Antibody Fv variants against the NrdR ATP-cone domain

The starting design is an antibody Fv that sits on a mostly helical face of the ATP-cone domain of NrdR, a transcriptional repressor from Deinococcus radiodurans. All structures and binding effects are computed, not measured, and may be mistaken.

Target sequence: LMVVKRSGVREAFNPDKLLRGLALASEKRPVEEAALRTFAYSFEDEVQGGEIPTEEIGRRAMTFLRPLDDVAYIRFASVYRDFDSLER

Starting design: VH: EVQLVQSGAEVKKPGASVKVSCKASGYLFNAHPTHWVRQAPGQGLEWIGGINFLFGTIKYRQKFQGRVTMTADTSTSTVYMELSSLRSEDTAVYYCARVGVDEERGTYIGGFDVWGQGTLVTVSS VL: DVQVTQSPSSLSASVGDRVTITCRSSQSALSSSGKNVLSWYLHKPGKAPQLLIYEASNRESGVPDRFSGSGSGTDFTLTISSLQPEDFATYYCMQSLGGPNTFGQGTKVEIK

This is the structural model for those sequences.
């Protein structure tokens, strides 16, 4: 699975990078680490096609966090926007 | 203890609808997809559909598309399957089942490791 | 549409026999991450199905080691090395690659 950045740069999908971002957003929140791991490590198998824009990864991560914890969701949305990987 | 407990048996007339509940306990409800499988008398297992909470997806077997609706109530850890426009061929035992997670890898195993006890739905005129 | 065919549809065997059941899928069960997304279940009347094998060859916790799975791609085998009285049941394989799940038609193992 290849990640396509807005710049057009392509890199291999890294589930550990996604997990670290989710863990940061969920710091000190009642969110099970097991759910974060399952989402991050199952992500590649759940995505159709060989490529995904960075923005879509962020969007799917926010959809994942929303039913788990509102604060983690808001933190991720905030951090995601600050990394300049998606239009606000 | 990890378990799935389903609602009781139902008797319905053709053309009616049935809604079966499946209450999860003892595990992280949202982390495991929940699927529905049925077995009609003298027949094999037939997958109906499933809901994956982590990815926000619902999939139905094509033959049930338009007749089945799966919903969940996360506050009660309960999944529902509603099947409408019932026919006598829909007489079956309906099971809910969860998708397992490989504890070491953290990935879905692509298999159903925990099953509900089954709900008999009888459709007769 | 994925089609999954088991062979044989039924068999008669004695306690202690070696039993093999095959499962053939019309589409490969091998994912891009290298997993064969194929599982095996045991089902007895009046009971819920029981997972035996996942990812073609991994035995589920609590399943006796006489059960083993093998195969890759489109062809898979469940082996019971020495049939026990509690093993008389119907066995199903299920292919799950791509999201839709497809069961084989089942293999009934009966006492001879």
């Amino acid at each position: 699975l290849m990640v396509v950045k807005r710049s057009g740069v392509r890199e291999a999908f890294n589930p550990d990078k996604l997990l670290r971002g989710l863990a940061l957003a969920s710091e000190k929140r009642p969110v099970e680490e097991a759910a974060l791991r399952t989402f991050a490590y199952s992500f590649e198998d759940e995505v159709q096609g060989g490529e995904i824009p960075t923005e879509e990864i962020g969007r799917r991560a926010m959809t994942f966090l929303r039913p788990l914890d509102d604060v983690a969701y808001i933190r991720f949305a905030s951090v995601y926007r600050d990394f300049d990987s998606l239009e606000r | 203890e990890v378990q799935l407990v389903q609602s009781g048996a139902e008797v319905k007339k053709p053309g009616a609808s049935v809604k079966v509940s499946c209450k999860a306990s003892g595990y992280l409800f949202n982390a495991h997809p929940t699927h529905w499988v049925r077995q009609a008398p003298g027949q094999g297992l037939e997958w109906i559909g499933g809901i994956n909470f982590l990815f926000g997806t619902i999939k139905y077997r094509q033959k049930f598309q338009g007749r089945v609706t799966m919903t969940a109530d996360t506050s009660t850890s309960t999944v529902y399957m509603e099947l409408s426009s019932l026919r006598s061929e829909d007489t079956a035992v309906y099971y809910c089942a969860r998708v397992g997670v490989d504890e070491e890898r953290g990935t879905y195993i692509g298999g159903f490791d925990v099953w509900g006890q089954g709900t008999l739905v009888t459709v007769s005129s | 549409d994925v089609q999954v065919t088991q062979s044989p549809s039924s068999l008669s065997a004695s306690v202690g026999d070696r039993v093999t059941i095959t499962c053939r899928s019309s589409q490969s069960a091998l994912s891009s991450s290298g997993k064969n997304v194929l599982s095996w279940y045991l089902h007895k009347p009046g009971k819920a199905p029981q997972l035996l094998i996942y990812e073609a060859s991994n035995r589920e916790s609590g399943v006796p080691d006489r059960f083993s799975g093998s195969g890759s791609g489109t062809d898979f085998t469940l082996t019971i090395s020495s049939l026990q009285p509690e093993d008389f049941a119907t066995y199903y394989c299920m292919q799950s690659l791509g999201g839709p799940n497809t069961f084989g038609q089942g293999t009934k193992v009966e006492i001879k």

H: and L: mark the binder's heavy and light chains, and unprefixed residues belong to the target. Numbering is sequential along each chain.

In CDR-H2, H:L54 lies against T38, F39 and F64, and H:F55 against F39, S42, F43 and E46. From CDR-H1, H:L28 reaches E32 and A35. In CDR-H3, H:T107 meets Y41 and H:Y108 covers T38 and S42, while backbone hydrogen bonds join H:G106 to T38 and H:Y108 to S42. CDR-L1 engages D45 through a hydrogen bond from L:S33 and a salt bridge from L:K35.

Trial 1. In the H:G110→Y variant, the binder's predicted hold on the target is stronger. Glycine at this CDR-H3 position makes no lasting contact, whereas tyrosine rests against D45 and hydrogen-bonds to E46. H:N52 also gains a hydrogen bond to E46, H:Y108 reaches the same glutamate and H:V101 meets T38, although H:G106 loses its backbone bond. The gain probably comes from filling empty space and giving the carboxylate polar partners. This variant becomes the parent.

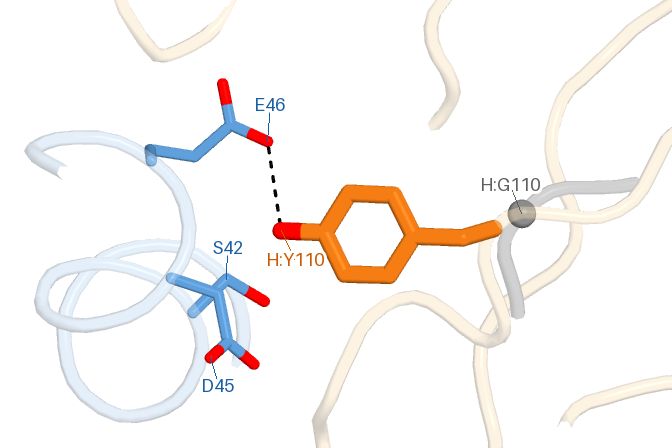
H:G110→Y beside S42, D45 and E46, with the old side chain gray, the new one orange and target residues blue. The close-ups each come from a single predicted structure, whose polar contacts are dashed; only those that persist from model to model count as bonds in the text.

Trial 2. Relative to the parent, H:N52→T with H:Y110→W makes the modelled interaction weaker. Both positions give up their hydrogen bonds to E46: threonine only grazes it, and tryptophan bonds to D45 instead. H:Y108 also leaves E46, while H:G106 regains its bond to T38. Losing partners for E46 is the likely cost, though neither mutation can be blamed alone. The parent stays.

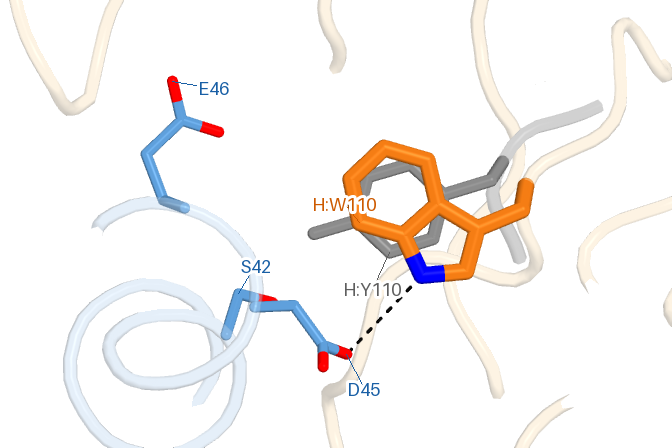
H:Y110→W with target S42, D45 and E46.

Trial 3. The variant carrying H:L54→N and H:Y108→N is predicted to associate with the target far less readily than the parent. It has no reliable pose, so its contacts are unknown. In the parent, the leucine covers T38, F39 and F64, and the tyrosine spans T38, S42 and E46. Small polar amides are probably poor substitutes for these broad packing surfaces. Neither is kept.

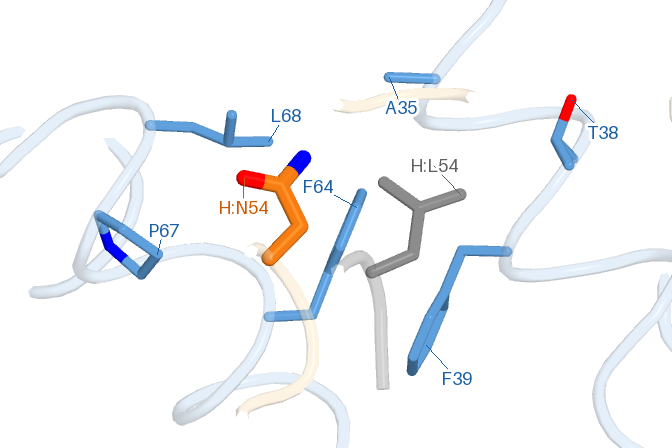
H:L54→N laid onto the parent's pose, near T38, F39 and F64.

Trial 4. With H:F55→V and L:S31→Y, the computed hold on the target is far weaker. No dependable binding geometry emerges. Valine is probably too short to replace a ring that reaches both F39 and F43, and tyrosine may crowd a spot where serine only brushes D45. The two effects cannot be separated, and both mutations are dropped.

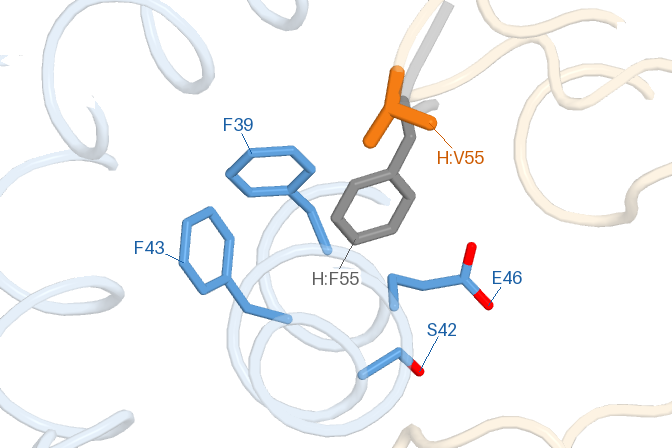
H:F55→V laid onto the parent's pose, with F39, S42, F43 and E46.

Trial 5. Compared with the parent, H:F55→Y plus L:S33→G weakens the predicted interaction. Tyrosine still lies against F39, F43 and E46 and adds hydrogen bonds to the backbone of F39 and F43, but no longer packs against S42. Glycine lacks the hydroxyl that bonds to D45, and H:N52 loses its bond to E46. The new hydrogen bonds apparently do not repay these losses, and the parent stands.

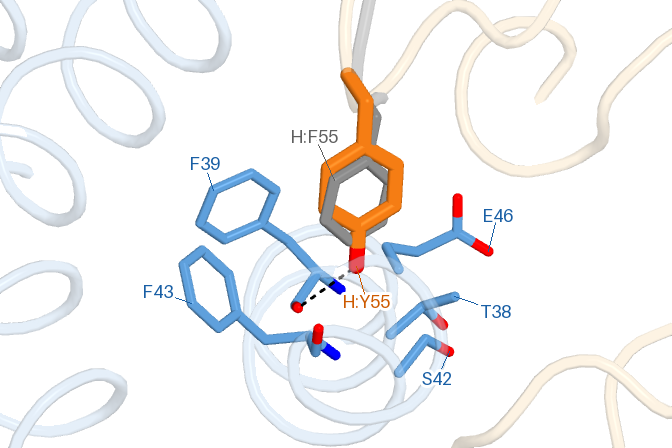
H:F55→Y among target F39, S42, F43 and E46.

Trial 6. The L:G99→L variant is expected to bind about as readily as the parent. Neither residue makes sustained contact from this CDR-L3 position, which may be why the added bulk matters little. Elsewhere, H:Y110 gains packing against E46 and H:V101 loses T38. The leucine is not carried forward.

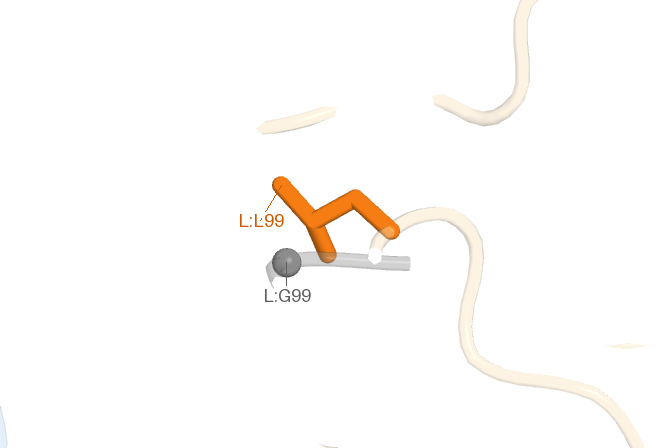
L:G99→L with the parent laid onto the variant's pose and no target residue close enough to draw.

Trial 7. In the variant with H:G106→P and L:G98→N, the modelled hold is far weaker. The complex cannot be placed with confidence. In the parent, H:G106 skims R37, T38, Y41 and S42, and L:G98 makes a backbone hydrogen bond to Q48. Glycine allows backbone angles that other residues resist, proline especially, so either replacement could distort its loop. Both glycines stay.

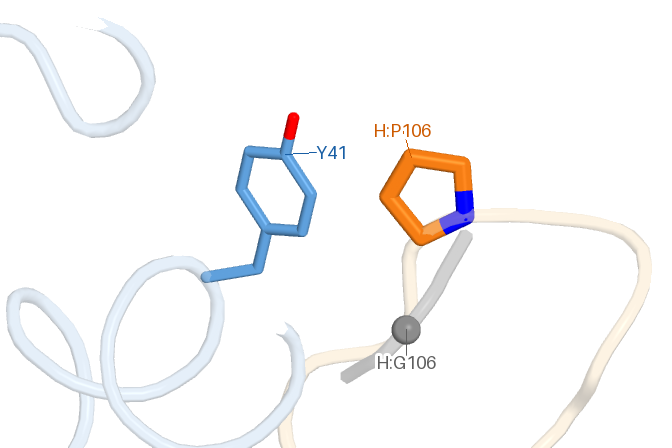
H:G106→P laid onto the parent's pose, beside Y41.

Trial 8. Relative to the parent, H:Y110→F makes the predicted interaction weaker. The ring still rests on D45, but the hydrogen bond to E46 is gone. So are the H:N52 bond to E46, the H:Y108 contact with E46 and the H:V101 contact with T38. Since only a hydroxyl is removed, that group appears to organize several neighboring contacts. Tyrosine is retained.

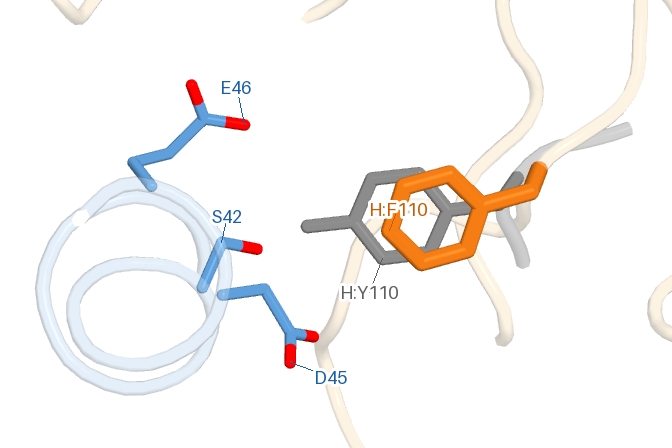
H:Y110→F next to target S42, D45 and E46.

Trial 9. The H:F55→H variant is computed to associate less readily than the parent. Histidine keeps contact with F39, F43 and E46 and hydrogen-bonds to S42. However, H:Y108 loses both its backbone bond to S42 and its contact with E46, and H:Y110 shifts its hydrogen bond from E46 to D45. A polar ring seems to suit this aromatic patch less well and to unsettle nearby bonds. Phenylalanine stays.

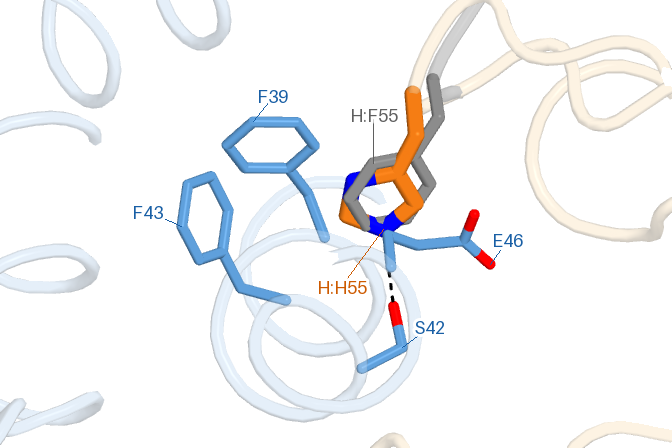
H:F55→H with target F39, S42, F43 and E46.

Trial 10. With H:G106→M and L:V37→F, the binder's predicted hold is stronger. Where glycine only skims the helix, methionine lies along A34, R37 and Y41. In CDR-L1, phenylalanine reaches D45, whereas valine has no stable contact. H:Y110 also adds packing against E46. Both larger side chains plausibly fill gaps, and their shares of the gain are unknown. This variant becomes the parent.

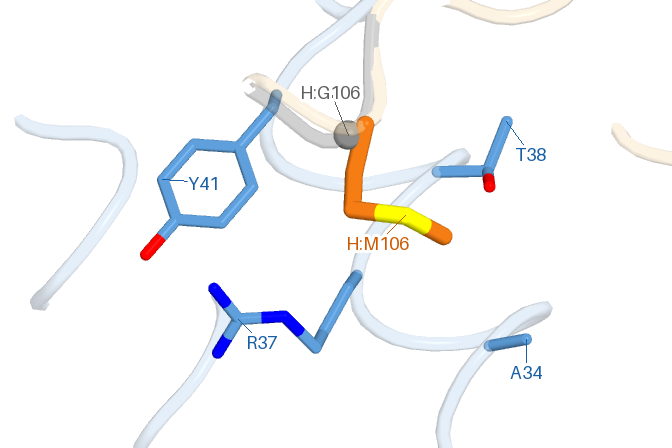
H:G106→M alongside target A34, R37, T38 and Y41.

Trial 11. Against that parent, H:A31→V with H:V101→I strengthens the modelled interaction. In CDR-H1, alanine hardly reaches T38, while valine sits against both A35 and T38. Isoleucine preserves the CDR-H3 contact with T38, and H:L54 extends to A35. A little more hydrocarbon probably makes a closer fit around the methyl groups of these two target residues. The pair is carried forward together.

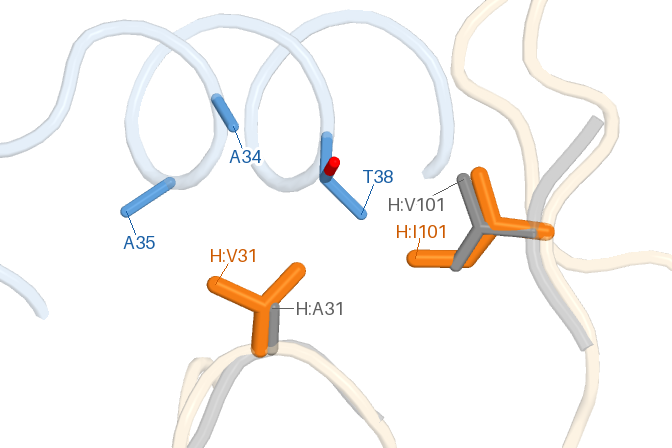
H:A31→V and H:V101→I around target A34, A35 and T38.

Trial 12. The variant with H:L54→A and L:K35→N is predicted to bind less readily than the parent. Alanine keeps F64 but loses A35, T38 and F39. Neutral asparagine cannot form the lysine's salt bridge and scarcely reaches D45. Either loss could explain the decline, which a new contact between H:N30 and target L68 does not offset. The parent is unchanged.

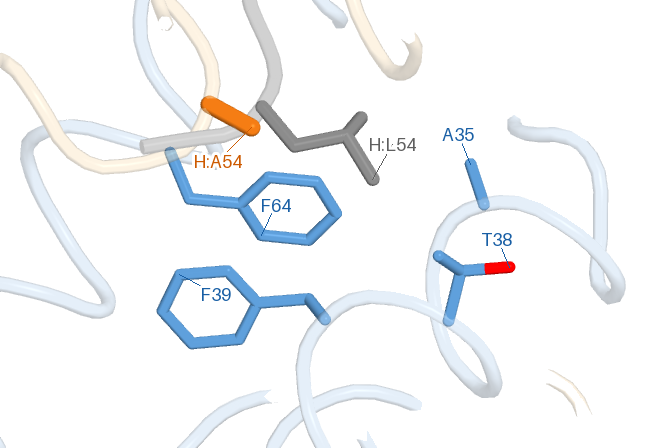
H:L54→A facing target A35, T38, F39 and F64.

Trial 13. In the H:N52→H variant, the computed hold is weaker. Histidine hydrogen-bonds to E46 as asparagine does, but nearby H:F55 loses contact with S42. The bulkier ring may nudge CDR-H2, though the contacts explain this result only in part. Asparagine is kept.

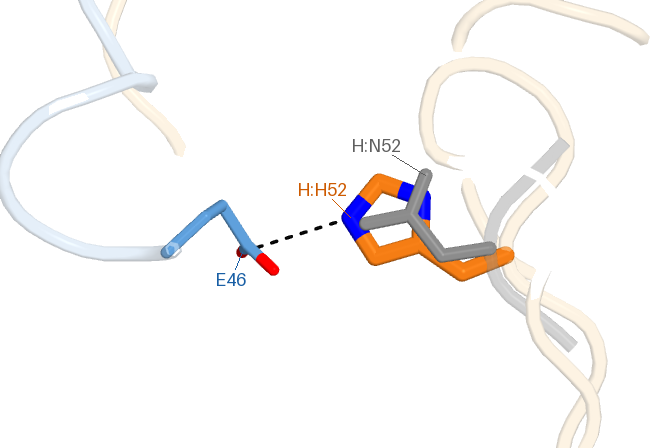
H:N52→H beside target E46.

Trial 14. Relative to the parent, H:N30→R leaves the predicted interaction about the same. This CDR-H1 position trades a glancing touch on target L68 for packing against P67. Arginine forms no salt bridge, and its contact at the rim seems to add little. It is not adopted.

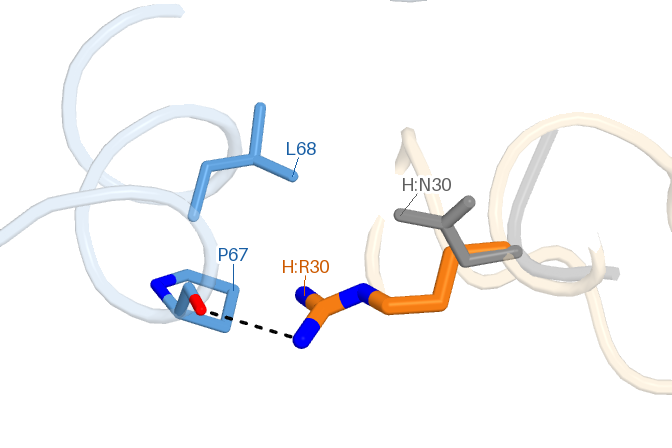
H:N30→R near target P67 and L68.

Trial 15. The variant carrying L:S32→A and L:S33→F is expected to associate less readily than the parent. Alanine gives up a faint contact with E44. Phenylalanine lies against target L1 and E44 but forfeits the serine's hydrogen bond to D45. As in trial 5, that bond may matter, although neither trial changes L:S33 alone. Both serines stay.

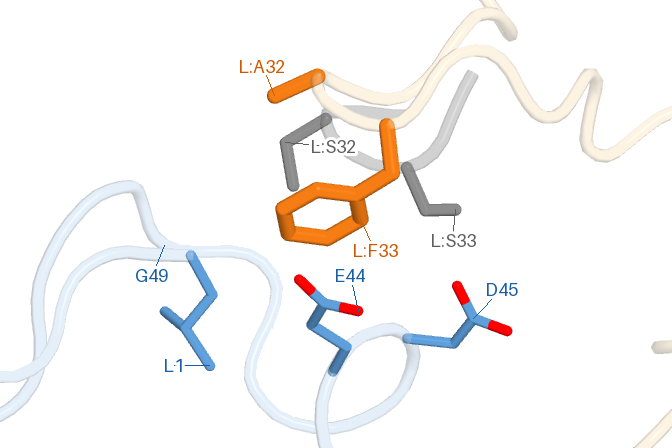
L:S32→A and L:S33→F with target L1, E44, D45 and G49.

Trial 16. With H:V31→Q and H:R105→M, the modelled hold on the target is far weaker. Glutamine replaces valine's packing against A35 and T38 with hydrogen bonds to T38 and the A34 backbone, and H:L54 loses A35. Methionine, like arginine, only brushes Y41. The lost nonpolar fit is a plausible cause, but removing a positive charge near an acidic surface may also contribute. Neither mutation is kept.

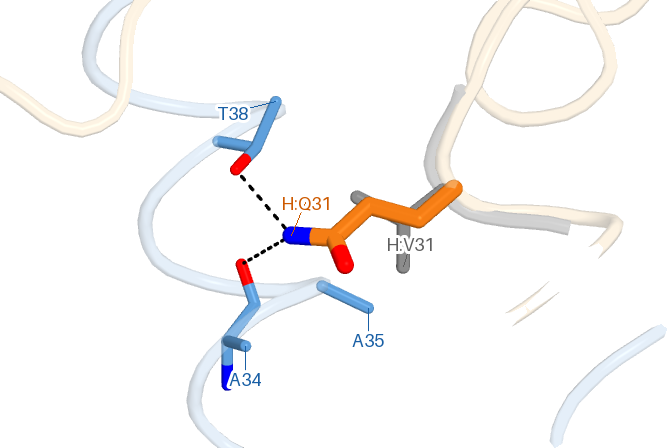
H:V31→Q beside target A34, A35 and T38.

The best design overall is the trial 11 variant, which is predicted to bind far better than the start. It carries H:A31→V, H:V101→I, H:G106→M, H:G110→Y and L:V37→F.

Final design: VH: EVQLVQSGAEVKKPGASVKVSCKASGYLFNVHPTHWVRQAPGQGLEWIGGINFLFGTIKYRQKFQGRVTMTADTSTSTVYMELSSLRSEDTAVYYCARVGIDEERMTYIYGFDVWGQGTLVTVSS VL: DVQVTQSPSSLSASVGDRVTITCRSSQSALSSSGKNFLSWYLHKPGKAPQLLIYEASNRESGVPDRFSGSGSGTDFTLTISSLQPEDFATYYCMQSLGGPNTFGQGTKVEIK

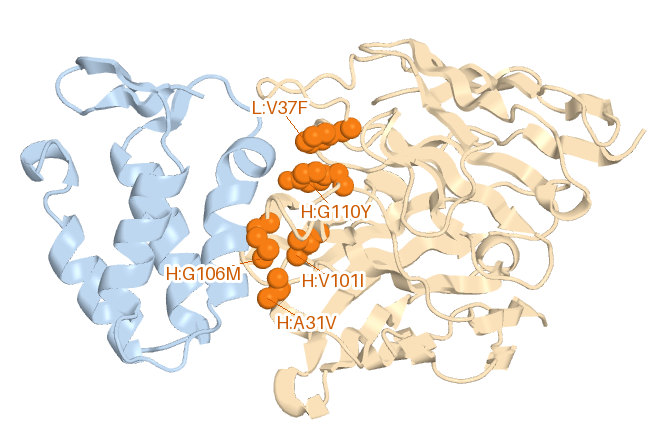
The whole final complex, with the target pale blue, the binder pale orange and side chains that differ from the start as orange spheres.

The predictions favor nonpolar cover over the target's A34, A35, T38, F39, F43 and F64. Aliphatic H:V31, H:L54, H:I101 and H:M106 supply it, together with the plain aromatic ring of H:F55, while H:Y108 lies along the helix. At the acidic pair, they favor well-placed donors backed by rings: H:N52 and the H:Y110 hydroxyl for E46, and L:S33, positively charged L:K35 and aromatic L:F37 for D45. Single mutations support the choices at H:N52, H:F55 and H:Y110, while the rest are inferred from paired changes.

The predictions disfavor shrinking the nonpolar side chains or making them polar, even when that adds a hydrogen bond. They also argue against removing partners from D45 or E46, and against combining H:G106→P with L:G98→N. Extra bulk at H:N30 or L:G99 brings no computed benefit.